The target is a bacterial thioredoxin.

Target sequence: MASEAVVEFTEENFEAEVMQADGPVLVDFWAPWCGPCRAIAPMIDQLASENSDKKVGKLNIDEAPGIAQKYGITGIPTLLVFKNGDVEHSFRGGNTTKAALQEALDASL

Starting minibinder sequence: GELSEEEKERRLEELMRRLRRVPELSEEEREYYEDLYEYLKRNAGNDKLYAYADWAIRRILEEKAAR

This is the structural model for those sequences.
């Protein structure tokens, strides 16, 4: 179960929650059948709770494949940091670290 | 045009056959596409996910071939 700090992004809310946000947004592209995605979930939960002044959330590619295609997602987990509707930072694979994500969020303020 | 579910499976199977031959594909990438392919076989009728998978596999084949 995702922590209450982690936003669930969907095709329906992506524009409002990500593109129109008043600050950086971290989007974790994932799927339930993806082992490495599940392995980093606790890290994403921690990051969200520690950065309440920013938006951190997950997008299930089974439920929103059109968004995944739009942003060129050819592997998961992939983490994108959005700022003002643009992708500022991109991280691929289960080897992504909390420190790298934190640095990207701090740089996108 | 719109493809039948049988035609979609045949196309994905052919794409997967090509993908399996790419020597540069990492084990994580191989697992990802095998899991996606199996998921689509169990969840027929998800046209958007099929379109994504078709696009994603073709894109990775192009990227690896260009190297």

Every structure and every effect on binding described here comes from computation, not from experiment.

With D54->E applied to the binder, binding to the target is predicted to be enhanced. Neither side chain makes a stable target contact from this position in helix 3, so the contacts do not explain the gain, although glutamate's greater preference for helices may contribute. This mutant becomes the parent sequence, the best design so far and the basis for further substitutions.

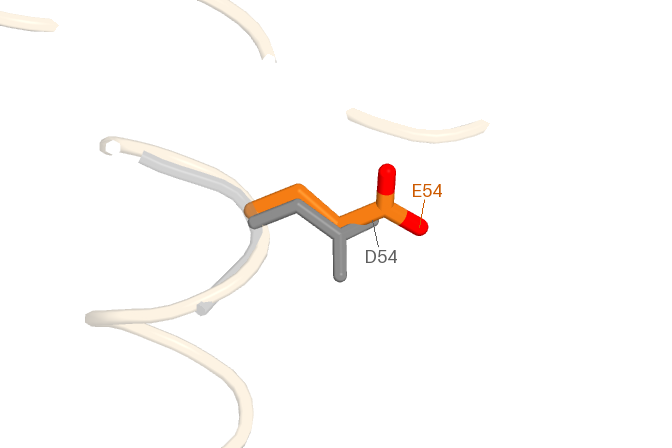
D54->E is shown with the old side chain in gray and the new in orange; target residues, blue in close-ups, are too distant to appear here. Each close-up shows one of several predicted models, with close polar atoms joined by dashes; the text counts only contacts that most of the models share.

The combination of E28->T, Y39->W and W55->H appears to hurt predicted binding severely. In the parent sequence, E28 hydrogen-bonds to the backbone of target G94, Y39 rests against target W33 and D62, and W55 covers target Q69, G72 and T74. The mutant cannot be placed reliably on the target, and no single substitution can be blamed. The parent sequence is retained.

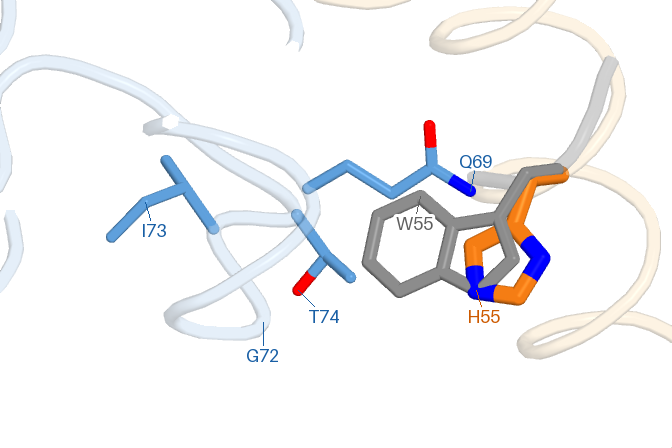
W55->H is shown beside target Q69, G72, I73 and T74.

The L36->M mutant is expected to associate far less readily than the parent sequence and is discarded. Both side chains reach from helix 2 to target W33, and binder K48 gains contact with target P65, so the contacts offer no clear cause. Branched leucine may fit the indole ring better than the more flexible methionine.

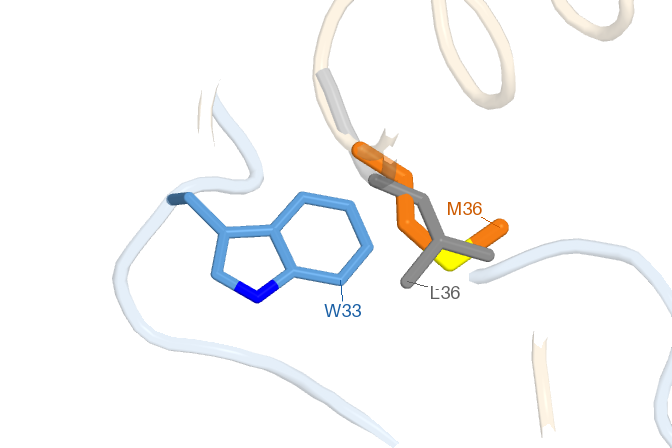
L36->M is shown with target W33.

Together, Y32->F, Y37->K and N46->P leave predicted affinity about as it is, and they are not adopted. In helix 2, F32 keeps the tyrosine's contacts with target W33, I61, T74, G75 and I76, suggesting that the ring matters more than the hydroxyl. Binder position 37 has no lasting target contact in either form, and the loop proline removes only a glancing contact with target D62.

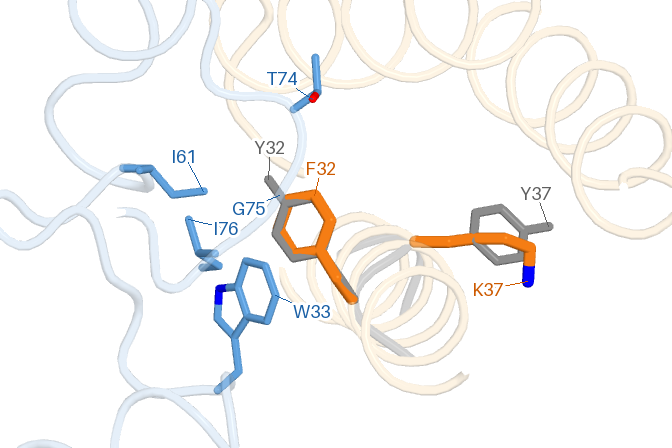
Y32->F and Y37->K are shown with target W33, I61, T74, G75 and I76.

Relative to the parent sequence, W55->L greatly weakens the modelled association. The tryptophan in helix 3 lies across target Q69, G72 and T74, whereas the leucine mutant has no dependable binding arrangement. A broad, flat ring probably covers the backbone around the target glycine in a way that a smaller aliphatic group cannot. W55 is kept.

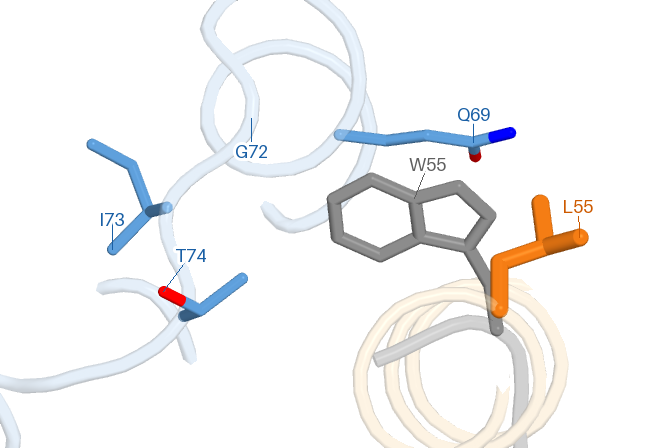
W55->L is shown near target Q69, G72, I73 and T74.

After Y33->N, D35->L and W55->T, the binder is predicted to hold the target far more loosely, and the mutant is rejected. The substitutions replace a tyrosine that hydrogen-bonds to the backbone of target T74, an aspartate lying against target W33, and the large ring of helix 3. The resulting complex is too uncertain to interpret. Losing W55 could be sufficient, judging from the leucine mutant, but the other changes may contribute.

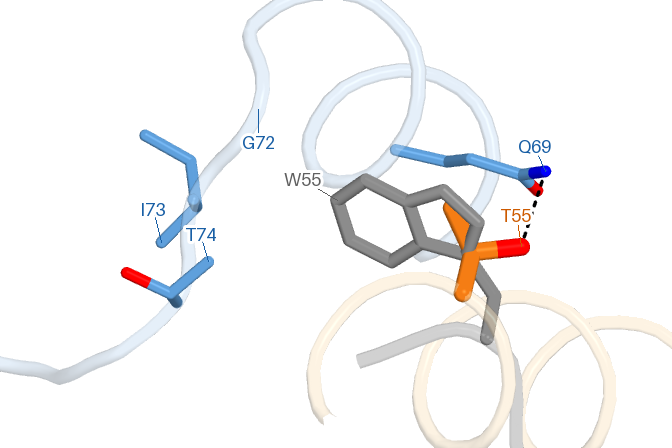
W55->T is shown with target Q69, G72, I73 and T74.

With Y39->R and Y52->F applied, computed binding is sharply reduced. Binder Y39 normally meets target W33 and D62, while Y52 sits against target I61, P65, A68 and Q69 and hydrogen-bonds to the backbone of target I73. Phenylalanine cannot form that bond, and arginine removes an aromatic surface. Either loss could matter, but no trustworthy structure emerges to distinguish them, and the parent sequence stands.

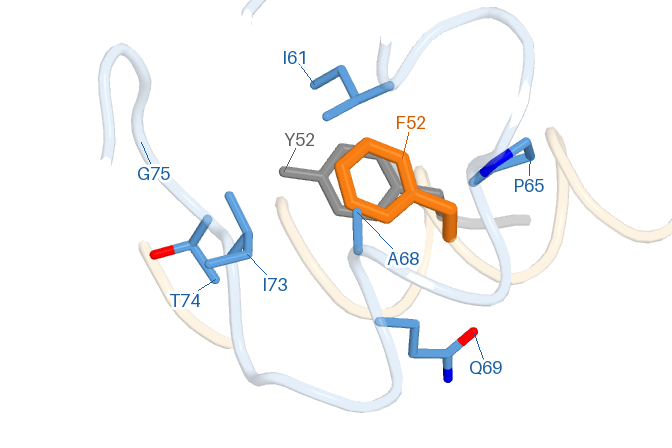
Y52->F is shown among target I61, P65, A68, Q69, I73, T74 and G75.

The substitution K8->Q seems neutral for predicted binding. Neither residue engages the target steadily from helix 1, which probably explains why the charge is dispensable. The change is not carried forward.

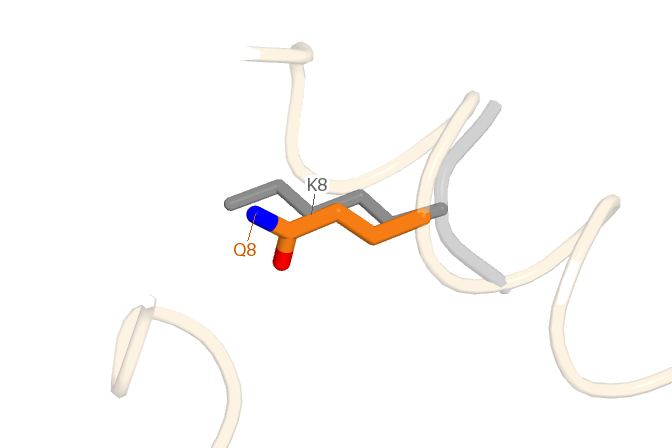
K8->Q is shown with no target residue near enough to draw.

The mutant carrying K48->W, W55->Q and I60->H is expected to associate much less readily than the parent sequence. These helix 3 positions originally supply a salt bridge to target E11, the ring over target Q69, G72 and T74, and a further contact with T74, respectively. New contacts cannot be assigned with confidence, nor the individual effects separated. The mutant is set aside.

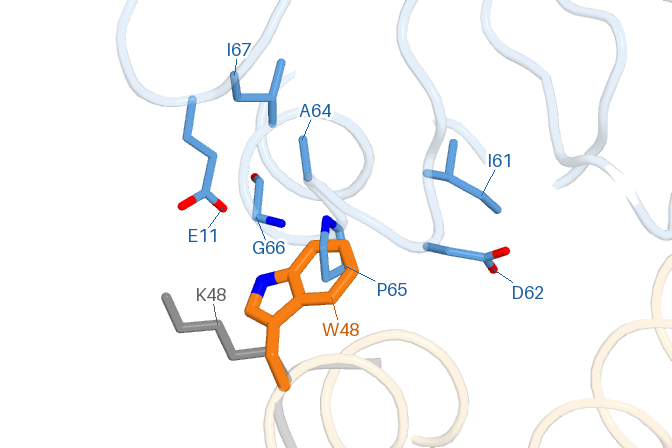
K48->W is shown overlaid on the earlier design's pose, with target E11, I61, D62, A64, P65, G66 and I67.

A44->P leaves modelled affinity essentially unchanged. This binder loop position makes no persistent target contact before or after, and it appears to tolerate proline's restricted backbone without benefit. The parent sequence keeps its alanine.

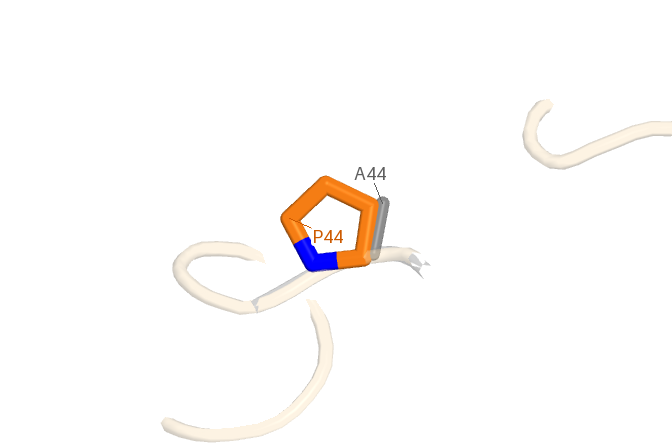
A44->P is shown with no target residue in drawing range.

Relative to the parent sequence, D35->A, K48->T and R59->K weaken the predicted association and are not retained. Binder A35 still touches target W33, and K59 still touches target T74, but T48 exchanges the salt bridge to target E11 for contact with target P65. The lost charge pair is a plausible cause, though the other shortened side chains may also fit less well.

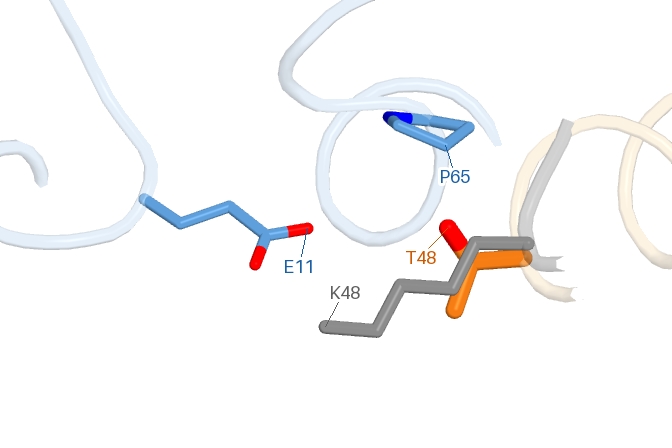
K48->T is shown with target E11 and P65.

After Y39->D and L49->V, the modelled binder grips the target more loosely, and its position shifts. D39 leaves target W33 and D62 to hydrogen-bond with the backbone of target G35, while V49 moves from target D62 to W33. New interactions appear, including a salt bridge from binder K48 to target E63, but binder E28 loses target G93 and G94, and binder Y32 loses target W33. The gains apparently fail to offset the losses, and the parent sequence remains.

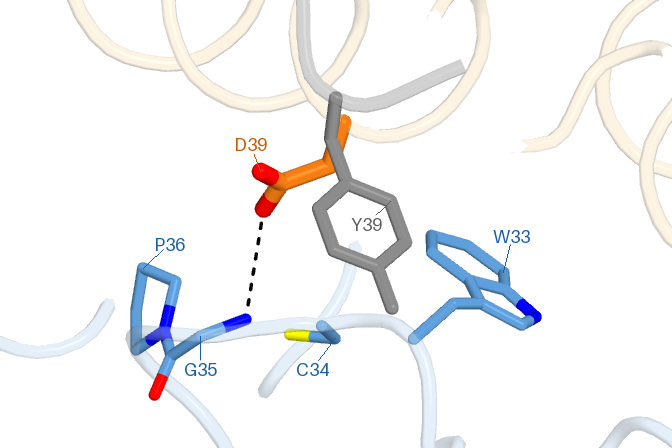
Y39->D is shown with the old binder overlaid on the new pose, beside target W33, C34, G35 and P36.

With D35->I applied, binding is predicted to fall steeply. Isoleucine in helix 2 contacts target W33 as aspartate does, and binder Y39 even gains a hydrogen bond to target D62, so the contacts leave the decline unexplained. Added hydrophobicity beside a tryptophan is evidently no guarantee of improvement. D35 stays.

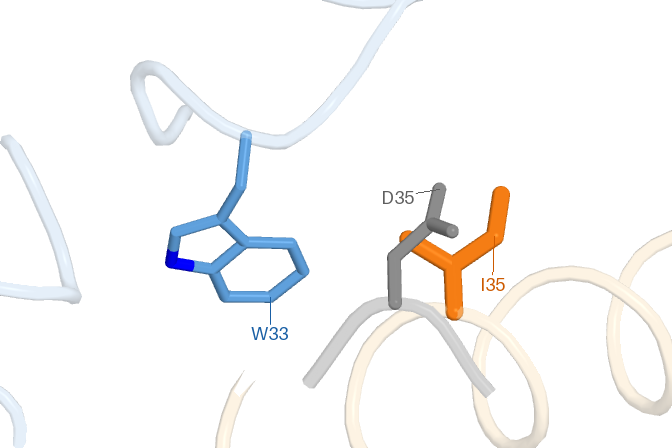
D35->I is shown beside target W33.

Pairing E28->H with A56->E appears to harm computed binding greatly. H28 only grazes target P36, giving up the contact with target G93 and the backbone hydrogen bond to G94. In helix 3, E56 presses against target T74 and bonds to the backbone of target G75, while binder Y33 loses its bond to T74. The new hydrogen bond may be a poor exchange for the established ones, and neither substitution is kept.

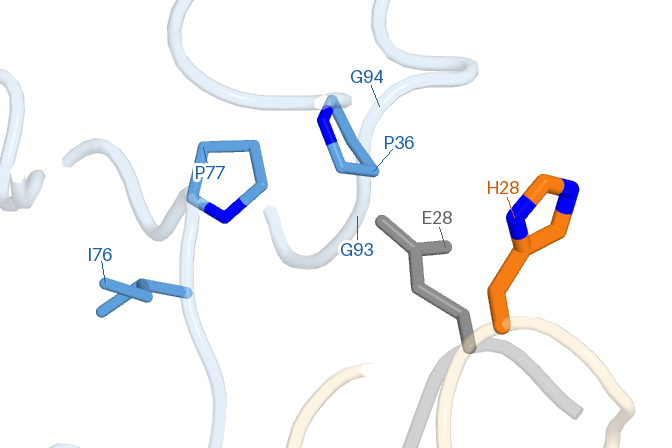
E28->H is shown with target P36, I76, P77, G93 and G94.

The mutant combining E28->Y, L36->M and L49->F is expected to associate less readily than the parent sequence and is dropped. Y28 lies against target P77 and G93 but lacks the bond to G94, M36 remains on target W33, and F49 reaches target I61 as well as D62. The penalty is smaller than for L36->M alone, so one or both new rings may partly compensate.

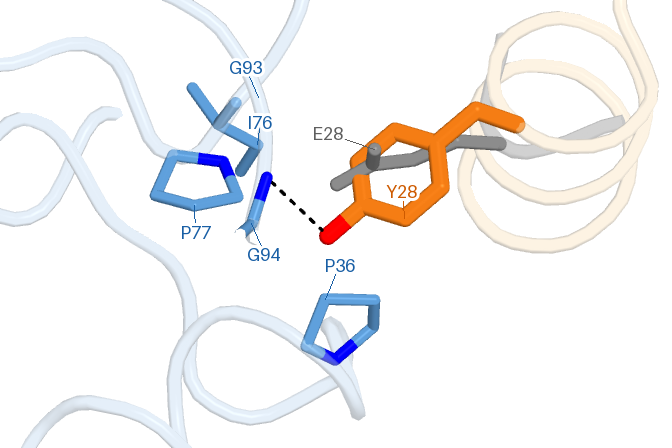
E28->Y is shown near target P36, I76, P77, G93 and G94.

Jointly, Y39->F, W55->Y and R59->E weaken predicted affinity. F39 preserves contact with target W33 and D62, but Y55 no longer reaches target T74 and E59 scarcely does. Neighbouring contacts also rearrange, with binder A56 gaining target T74 and binder E28 losing target G93. Poorer coverage of T74 by the long side chains may contribute, and the parent sequence is unchanged.

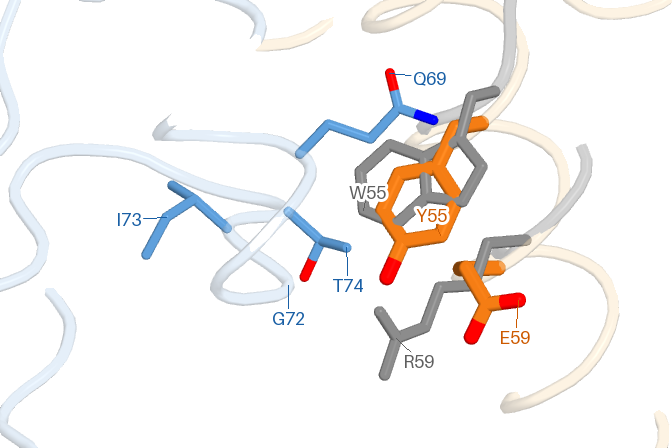
W55->Y and R59->E are shown with target Q69, G72, I73 and T74.

Relative to the parent sequence, Y32->F with Y50->K strengthens the computed association, and both are carried forward. F32 retains the contacts with target W33, I61, T74, G75 and I76, while position 50 in helix 3 has no stable target contact either way. Phenylalanine may suit this largely nonpolar site, but it also appeared in an earlier neutral combination, so neither substitution can be credited alone.

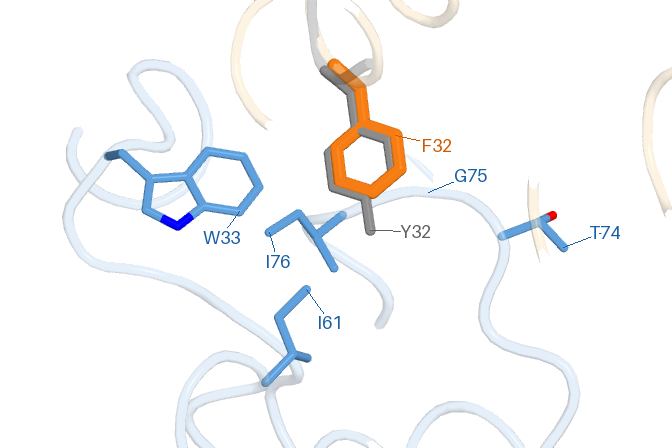
Y32->F is shown among target W33, I61, T74, G75 and I76.

After V22->A, N46->P and R59->K, the binder is predicted to hold on less tightly than the new parent sequence, which is retained. Loop position 22 makes no steady target contact, and K59 preserves the contact with target T74. Binder N46, however, now hydrogen-bonds to the backbone of target D62, and proline removes that bond. This could explain why N46->P was tolerated when the contact was marginal, although R59->K has also appeared in another unfavorable mutant.

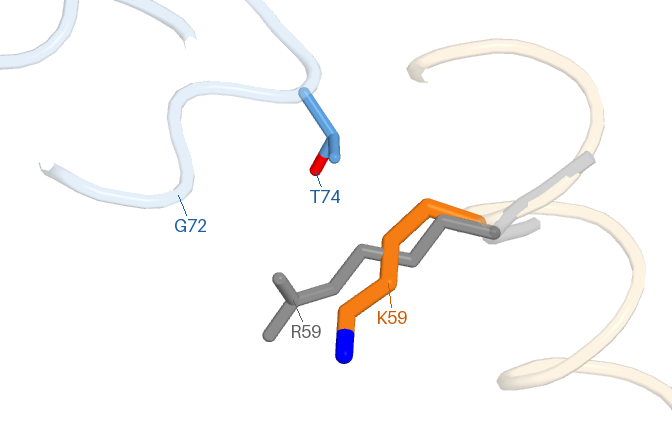
R59->K is shown beside target G72 and T74.

With E2->P, R18->E and Y39->F applied, predicted binding is enhanced, and all three are adopted. Position 2 in the binder's opening loop and position 18 in helix 1 form no lasting target contacts, while F39 meets target W33 and D62 just as tyrosine does. The hydroxyl thus seems unnecessary, but the contacts do not reveal which substitution produces the gain.

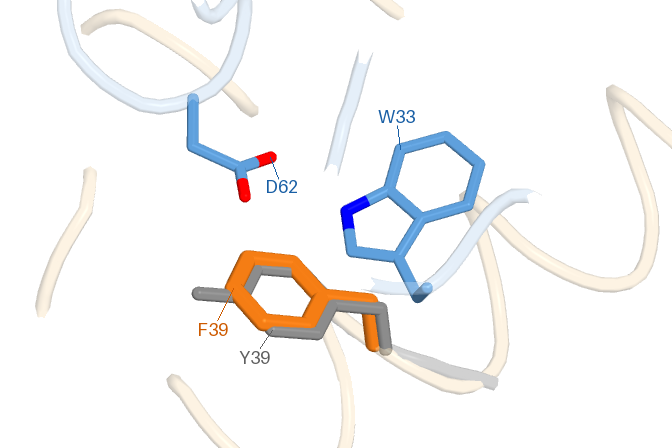
Y39->F is shown with target W33 and D62.

This last mutant is the best design overall, carrying E2->P, R18->E, Y32->F, Y39->F, Y50->K and D54->E. It is predicted to bind far better than the starting design, and its interface is modelled with confidence.

Final sequence: GPLSEEEKERRLEELMRELRRVPELSEEEREFYEDLYEFLKRNAGNDKLKAYAEWAIRRILEEKAAR

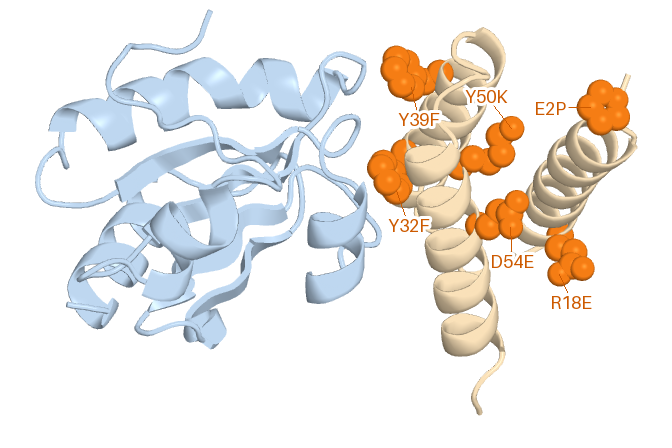
The final complex is shown with the target in pale blue, the binder in pale orange, and side chains that differ from the start as orange spheres.

Against this thioredoxin, the predictions favor an aromatic face built from binder helices 2 and 3. Phenylalanine serves at position 32, against target W33, I61 and the T74 to I76 loop, and at position 39, against target W33 and D62. Single substitutions support tryptophan over leucine at binder position 55, leucine over methionine at 36, and aspartate over isoleucine at 35.

Around this face, the favored design hydrogen-bonds to the target backbone, from binder E28 to G94, Y33 to T74, N46 to D62 and Y52 to I73. It also keeps binder L49 against target D62 and R59 against target T74, though the evidence for all these positions comes from combined substitutions. The predictions argue against shrinking W55, placing a charge at binder position 39, or trading these hydrogen bonds for new contacts. Every improved mutant preserves the aromatic face and includes a change outside the interface, so the predictions favor conservative changes at contact positions and freer variation elsewhere.